Mutating a minibinder against an Arcobacteraceae GP-PDE domain protein

The target is a GP-PDE domain-containing protein from Arcobacteraceae, and the sequence used may be a single domain of it.

Target sequence: MSFFNNFNKENLICAHRGFRKVFVENSLEAFISSLEFCDFIEFDIQFTKDYIPIITHDETLKRCSNISKLEEFKKYKPWYIKDLEFNQIKKLNYKKTKIASLEEFLILAKDKKIVFNLEIKQMQKEINEIKALEVLLLLLKKYNISCEILISSFNHNYLKYISQNSDFSIAVLDEEVKRKDLINYLKDLKAVSYNISKKAVNQLDINALKQNNIEVLVYTVNDQEEIKRLFKQGIKAVFTDYIPKS

Starting 63-residue minibinder: MDDEDDDEEEERYFRAVARVKRLIAEIHSIRARAGGGPLSPADEAEVERKKAEVRELLAPFED

Backbone model:
């Protein structure tokens, strides 16, 4: 049913990119290592030139790979993912990790029964967005993913497509509260949560959202006292970069 | 100059993470022996001790 029915806890910890300040961000090793210390993990997907969804945050591979140090890739500077095929990306390395495809993660998630939040990043102009979203949905169906996923994006049109073409739980991402009729906006999208920056959470009527079956999730919260305060305010989950102290 | 102090802190952090990874591997081994079923009370206590040790190892490196 809802993503949040996976949990028997009131307040949840999400490992942001697999606890990115502890482990190598967005790596399969980070996800496995995080499981003992979180209720679910979060990661980002980007689409390659050949429409393979891969798990990485930035539009380019400069920060999270050795691509800038490899002669064969110098002609691709500044190394946009949209300009590279997955077979090229498989050659790359970052702190003894490989960039994983979403498919590689889904195999792991099925085996380990991982509950996760998948963020769809804003696609670059040359990527056919409908084709990319169709590839995503087919891949999730291939691995029998159902209620263990929460799909989020800052691009709410992607979420509209997903809610119209699947039963997957979706979360609306915002940096600030921009909408006058927020609750109806979220209900029209069939969102199960509103995922908001900690800087903007005080603008929300959390109880009104919960009364409408919409949970509030807050990113990115690394301070333990702030996590505790947010949970007392009725926040369902926080995204954090560190393993919580207790 | 100041970079050397940062390098020493970074090295201590990586050593702590290496120990954390070993502890996590041990936890996974305990769970694997149970075949995905419930742990004995002794094994549950051991897992909790190892989780506490992970938190202790990382405590000096929080913001």
């Amino acid at each position: 049913m809802s993503f949040f029915n996976n949990f028997n806890k009131e307040n949840l910890i999400c490992a942001h990119r697999g606890f990115r300040k502890v482990f190598v961000e967005n790596s399969l090793e980070a996800f496995i290592s995080s499981l003992e210390f979180c209720d679910f993990i979060e990661f980002d997907i980007q689409f390659t030139k050949d429409y393979i969804p891969i798990i990485t945050h930035d539009e380019t591979l400069k920060r999270c790979s050795n691509i800038s140090k490899l002669e064969e890739f110098k002609k691709y500077k500044p190394w946009y993912i949209k300009d590279l095929e997955f077979n090229q990306i498989k050659k790359l390395n970052y702190k003894k990790t490989k960039i994983a495809s979403l498919e590689e993660f889904l195999i792991l998630a099925k085996d380990k029964k991982i509950v996760f939040n998948l963020e769809i990043k804003q696609m670059q102009k040359e990527i056919n967005e409908i084709k990319a979203l169709e590839v995503l949905l087919l891949l999730l169906k291939k691995y029998n993913i159902s209620c263990e996923i929460l799909i989020s994006s800052f691009n709410h049109n992607y979420l509209k497509y997903i809610s119209q073409n699947s039963d997957f739980s979706i979360a609306v991402l915002d940096e600030e509260v921009k909408r006058k009729d927020l609750i109806n906006y979220l209900k029209d999208l069939k969102a199960v949560s509103y995922n908001i920056s900690k800087k903007a959470v005080n603008q929300l009527d959390i109880n009104a959202l919960k009364q409408n079956n919409i949970e509030v999730l807050v990113y990115t919260v690394n301070d333990q006292e702030e996590i505790k305060r947010l949970f007392k305010q009725g926040i369902k989950a926080v995204f954090t970069d560190y393993i919580p102290k207790s | 100059m100041d970079d050397e102090d940062d390098d020493e802190e970074e090295e201590r952090y990586f050593r702590a993470v290496a120990r954390v990874k070993r502890l996590i591997a041990e936890i996974h081994s305990i769970r694997a022996r149970a075949g995905g079923g419930p742990l004995s009370p002794a094994d549950e206590a051991e897992v909790e001790r190892k989780k506490a040790e992970v938190r202790e190892l990382l405590a000096p490196f929080e913001d």

The site on the target spans two segments. One includes Lys21, Val22, Phe23, Glu29, Ser33, Glu36 and Phe37, and the other is a loop from Tyr242 to Lys245. The binder faces them with two helices and a C-terminal loop. All structures and binding effects here are computational predictions, with no experimental measurement behind them. Each trial mutates the current lead, initially the starting design.

Trial 1. Lys51Tyr/Val54Leu, in helix 2, is predicted to be strongly deleterious. In the lead, both residues touch target Phe37, and Lys51 hydrogen-bonds to the backbone of target Glu36. The variant cannot be placed reliably, so crowding and loss of that bond are only possible explanations.

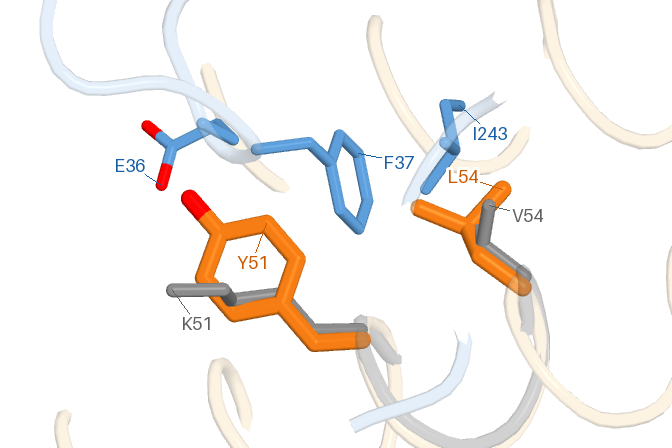
Lys51Tyr/Val54Leu laid onto the earlier pose, with old side chains gray, new ones orange, and target Glu36, Phe37 and Ile243 blue. In every panel, a dashed line is a polar contact in that particular model; the text counts only contacts that most of the models share.

Trial 2. Glu62Tyr, in the C-terminal loop, ranks higher and becomes the current lead. Glutamate touches only target Lys245. Tyrosine keeps that contact, lies against target Tyr242 and Ile243, and hydrogen-bonds to the Ile243 backbone. A ring with a polar tip seems well matched to this mix of nonpolar side chains and accessible backbone.

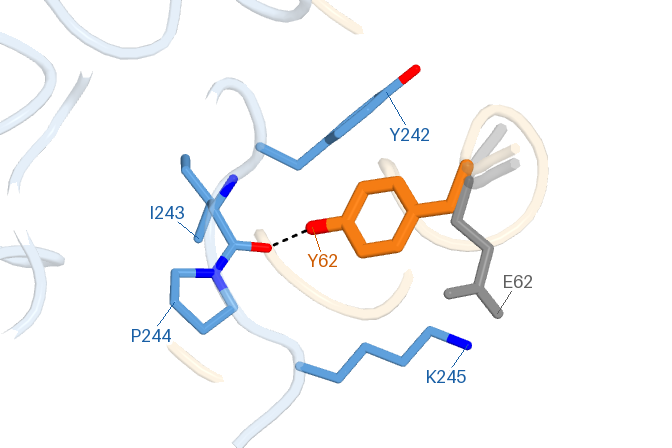
Glu62Tyr beside target Tyr242, Ile243, Pro244 and Lys245.

Trial 3. Arg31Asn, in helix 1, gives a much poorer predicted binder. Arginine rests against target Glu36 and forms a salt bridge with it, whereas the shorter, neutral asparagine offers just a hydrogen bond. Charge and reach probably both matter here.

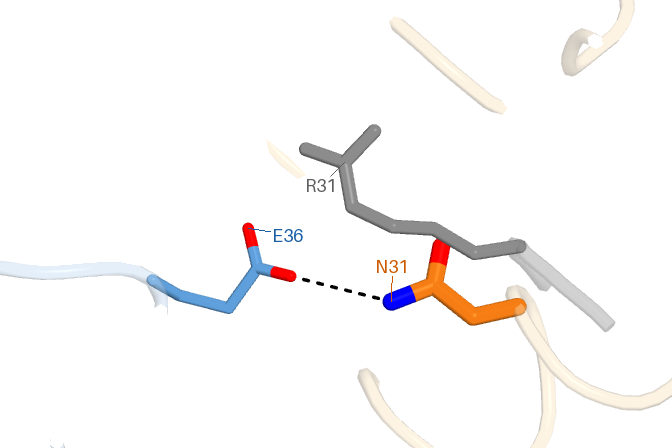
Arg31Asn with target Glu36.

Trial 4. Tyr13Ile, in helix 1, is predicted to be neutral and is not kept. Tyrosine hydrogen-bonds to the backbone of target Lys21 and Val22, while isoleucine makes no lasting contact. Those bonds apparently contribute little overall, perhaps because water can replace them.

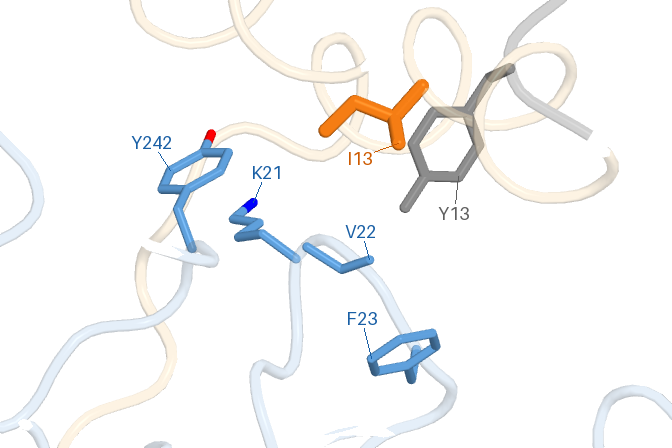
Tyr13Ile near target Lys21, Val22 and Phe23.

Trial 5. Arg55Phe, in helix 2, is predicted to be beneficial and joins Tyr62 in the current lead. Arginine touches target Phe37 and Lys245 and hydrogen-bonds to the backbone of Pro244 and Lys245. Phenylalanine instead sits against target Pro244 and Lys245. Binder Val54 gains contact with target Ile243, while binder Val20 and Tyr62 lose target Phe23 and Lys245, respectively. Aromatic rings often pair well with proline, which may outweigh the lost bonds.

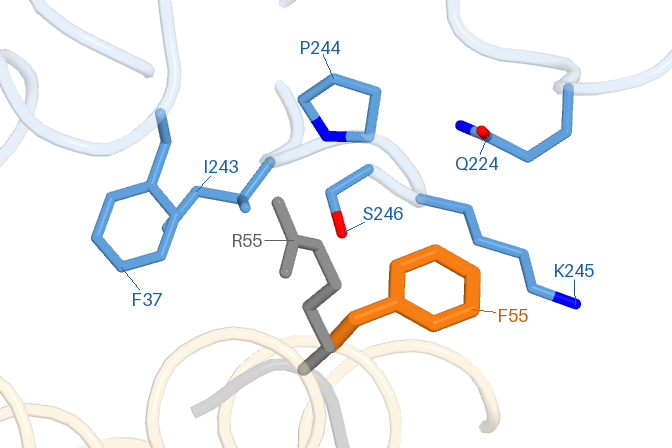
Arg55Phe with target Phe37, Pro244 and Lys245.

Trial 6. Phe55Asp/Tyr62Leu ranks far lower. Aspartate trades the ring's contacts for hydrogen bonds to target Ser246, and leucine reaches target Tyr242 but not Ile243. Gains elsewhere, including a salt bridge from binder Lys51 to target Glu36, do not compensate. Poorer coverage of the target loop is a likely cause, though the two effects cannot be separated here.

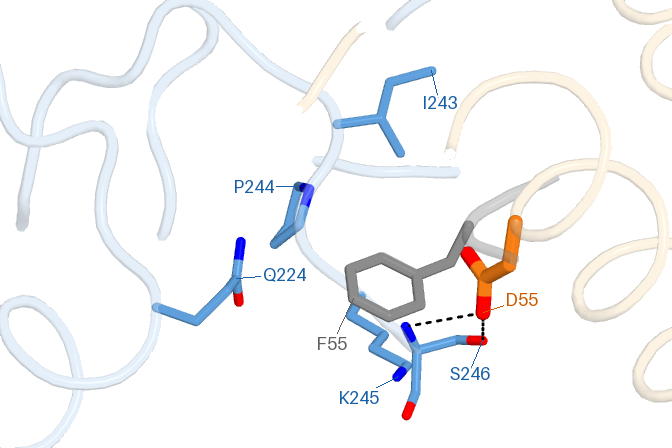
Phe55Asp with target Pro244, Lys245 and Ser246.

Trial 7. Tyr62Asp/Asp63Gln is a much poorer predicted binder. Asp62 only grazes target Gln224 and Tyr242 and loses the bond to Ile243. Binder position 63 stays at the fringe with either residue. Binder Phe55 picks up target Phe37 and Ile243, but this apparently cannot make up for the loosened binder loop.

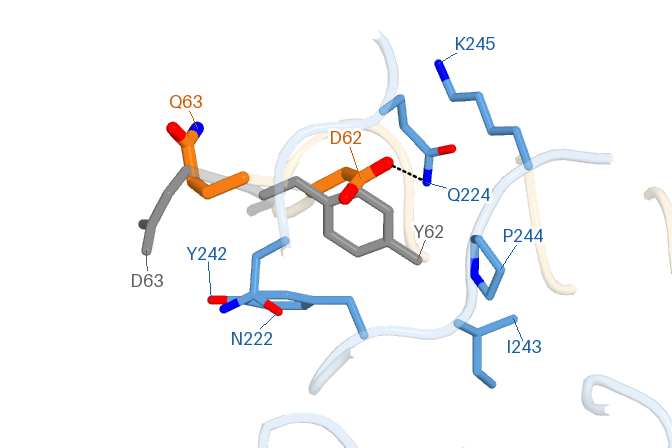
Tyr62Asp/Asp63Gln near target Gln224, Tyr242 and Ile243.

Trial 8. Ile27Arg/Phe55Ile is predicted to be strongly deleterious. In the lead, Ile27 of helix 1 leans on target Glu36, and Phe55 covers target Pro244 and Lys245. Arginine might seem a natural partner for the glutamate, but no dependable bound structure emerges to show what either new residue does.

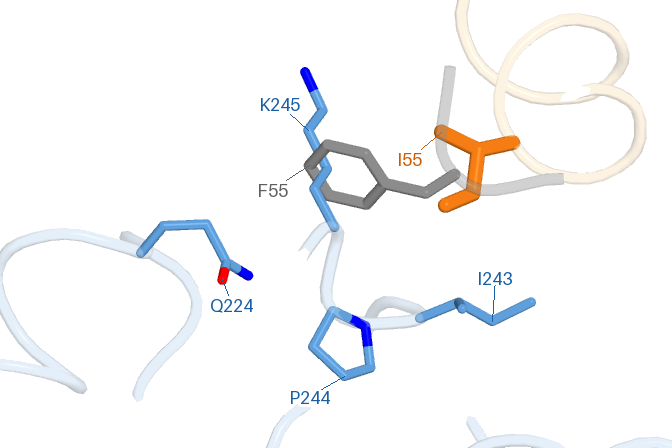
Phe55Ile with target Ile243, Pro244 and Lys245.

Trial 9. With Leu58Asp/Tyr62Val, the design ranks far lower. Leu58 in helix 2 normally touches target Val22 and Ile243, and Tyr62 holds the adjoining target loop. The variant's binding mode is uncertain. A carboxylate would plausibly be costly in that nonpolar spot, and valine lacks tyrosine's reach and hydroxyl.

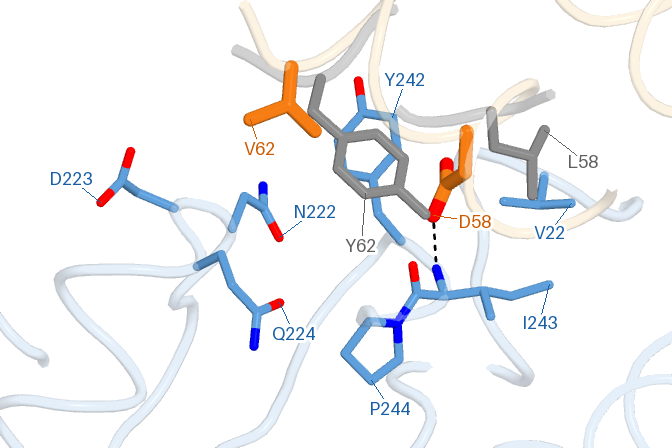
Leu58Asp/Tyr62Val with target Val22, Tyr242 and Ile243.

Trial 10. Tyr62Phe gives a much poorer predicted binder. The ring still meets target Tyr242, but both the contact with target Ile243 and the bond to its backbone disappear. Since only the hydroxyl is removed, that group probably anchors the ring in position.

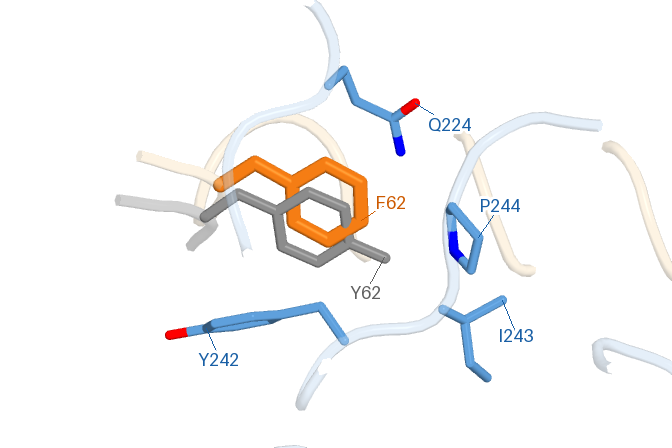
Tyr62Phe beside target Tyr242 and Ile243.

Trial 11. Ile27His ranks far lower. Histidine stays against target Glu36 and adds a hydrogen bond, but binder Arg31 loses its close packing with the same glutamate. The new bond may come at the expense of a more valuable neighboring interaction.

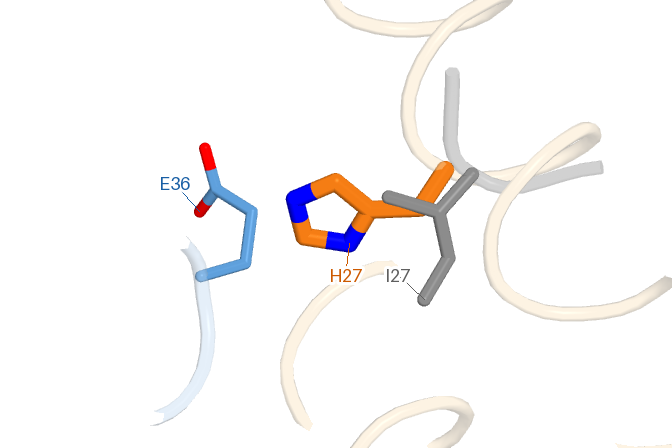
Ile27His with target Glu36.

Trial 12. Asp63Asn, at the binder's C-terminus, is predicted to be neutral, and the lead keeps Asp63. A glancing contact with target Tyr242 becomes a hydrogen bond, which may be worth little at a mobile chain end.

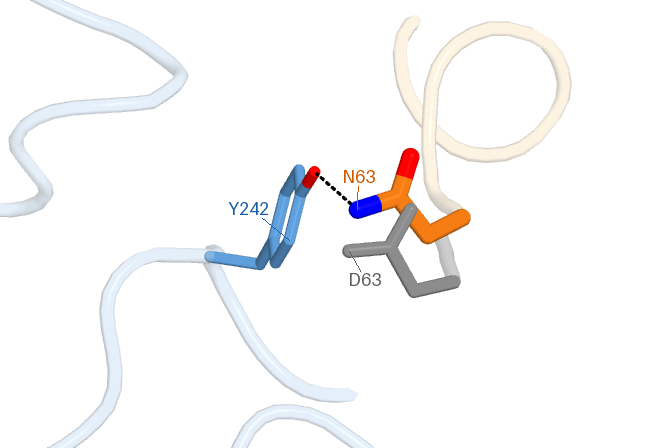
Asp63Asn with target Tyr242.

Trial 13. Tyr62Asn is predicted to be deleterious. Asparagine retains target Tyr242 but neither touches nor bonds to Ile243, suggesting that a small polar group cannot stand in for tyrosine. The design falls behind even though binder Val20 regains target Phe23 and binder Lys21 forms a salt bridge with target Glu29.

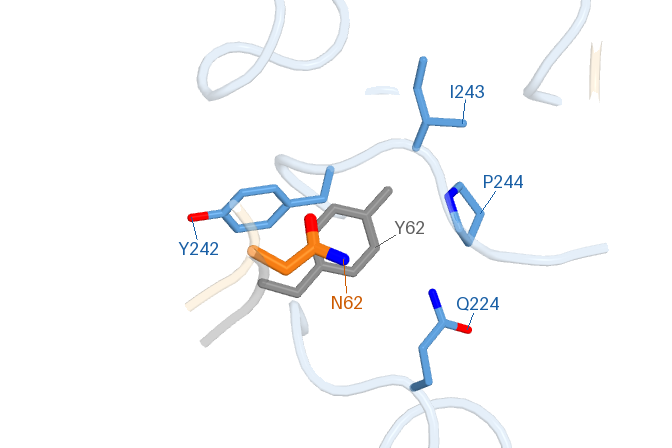
Tyr62Asn beside target Gln224, Tyr242 and Ile243.

Trial 14. Ile24Thr/Arg31Tyr, in helix 1, is a much poorer predicted binder. In the lead, Ile24 nestles among target Phe23, Ser33 and Phe37, and Arg31 pairs with target Glu36. The variant has no trustworthy placement. Both the reduced nonpolar surface and the lost positive charge could contribute.

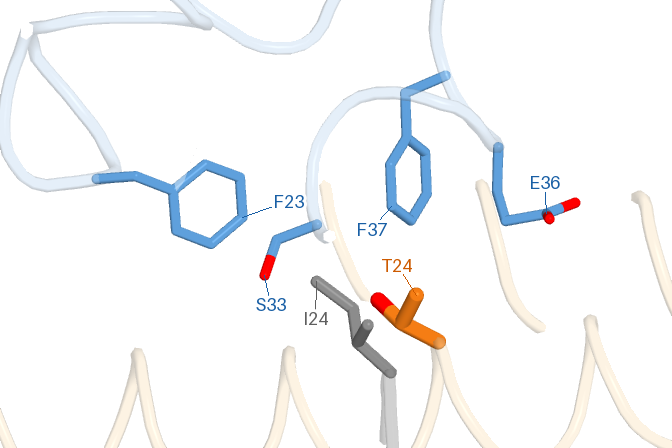
Ile24Thr among target Phe23, Ser33, Glu36 and Phe37.

Trial 15. Tyr62Ile ranks lower. Isoleucine keeps target Tyr242, and binder Val20 recovers target Phe23, but the interactions with target Ile243 are gone. Nonpolar bulk alone appears insufficient at this position.

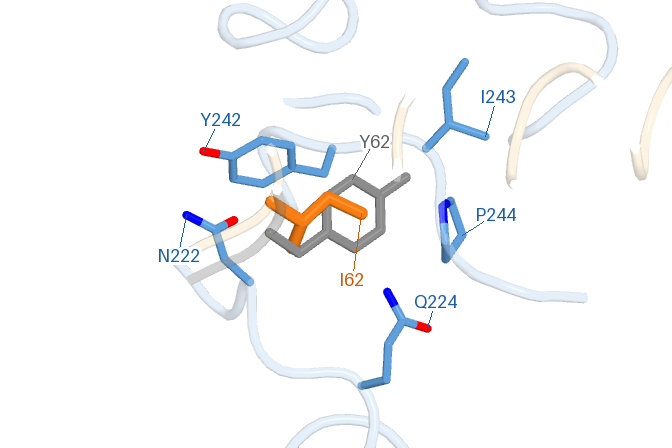
Tyr62Ile near target Tyr242, Ile243 and Pro244.

Trial 16. Phe55Arg/Tyr62Asn is predicted to be strongly deleterious. Arginine touches target Phe37, Lys245 and Ser246 and bonds to the Pro244 backbone. Asparagine touches target Tyr242 and Lys245 and this time does bond to the Ile243 backbone. Backbone hydrogen bonds therefore seem unable to replace the packing of the two rings.

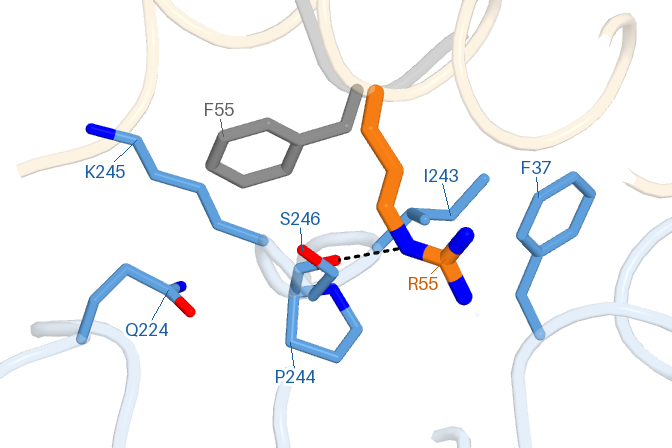
Phe55Arg with target Phe37, Pro244, Lys245 and Ser246.

Trial 17. Tyr62Leu gives a poorer predicted binder. Leucine meets target Tyr242 and loses Ile243. The drop is smaller than in trial 6, implying that Phe55Asp adds its own penalty there. The contacts do not explain why leucine, isoleucine and asparagine cost less than phenylalanine at position 62.

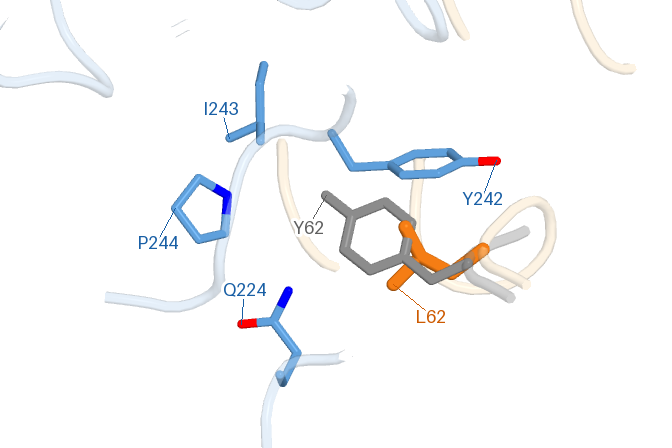
Tyr62Leu beside target Tyr242 and Ile243.

Trial 18. Tyr13Met/Phe55Tyr ranks higher and becomes the current lead. Methionine only brushes target Lys21, giving up a backbone hydrogen bond. Tyr55 preserves the ring contacts with target Pro244 and Lys245, and binder Val20 regains target Phe23. The new hydroxyl shows no bond to the target, and neither mutation is tested alone, so the source of the gain is unresolved.

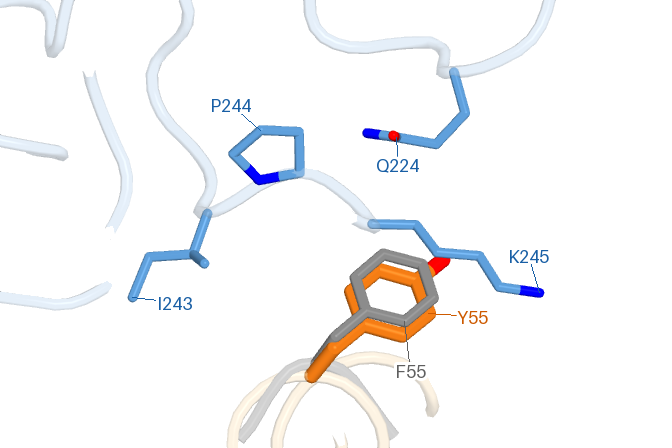
Phe55Tyr with target Gln224, Pro244 and Lys245.

The best design overall carries Tyr13Met/Arg55Tyr/Glu62Tyr and is a far better predicted binder than the start, with a confidently modelled interface.

Final sequence: MDDEDDDEEEERMFRAVARVKRLIAEIHSIRARAGGGPLSPADEAEVERKKAEVYELLAPFYD

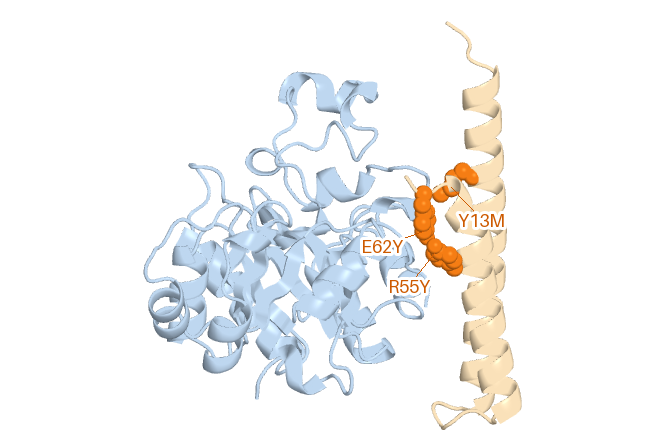
The final complex, with the target pale blue, the binder pale orange and side chains that differ from the start as orange spheres.

For this target, the predictions favor two aromatic binder residues against its C-terminal loop. Position 62 prefers tyrosine, which contacts target Tyr242 and Ile243 and bonds to the Ile243 backbone; every alternative tried ranks lower. Position 55 does best with phenylalanine or tyrosine against target Pro244 and Lys245. At target Glu36, the predictions favor the charge of binder Arg31 with nonpolar Ile27 alongside.

The rest of the modelled interface relies on binder Val20, Ile24, Val54 and Leu58 covering target Val22, Phe23, Phe37 and Ile243, with binder Lys21 and Lys51 engaging target Glu29 and Glu36. Support for keeping these is less direct, as they are mutated only in pairs or not at all. Binder positions 13 and 63 appear more tolerant. The predictions argue against trading ring or nonpolar contacts for small polar or acidic side chains, even when a new hydrogen bond appears.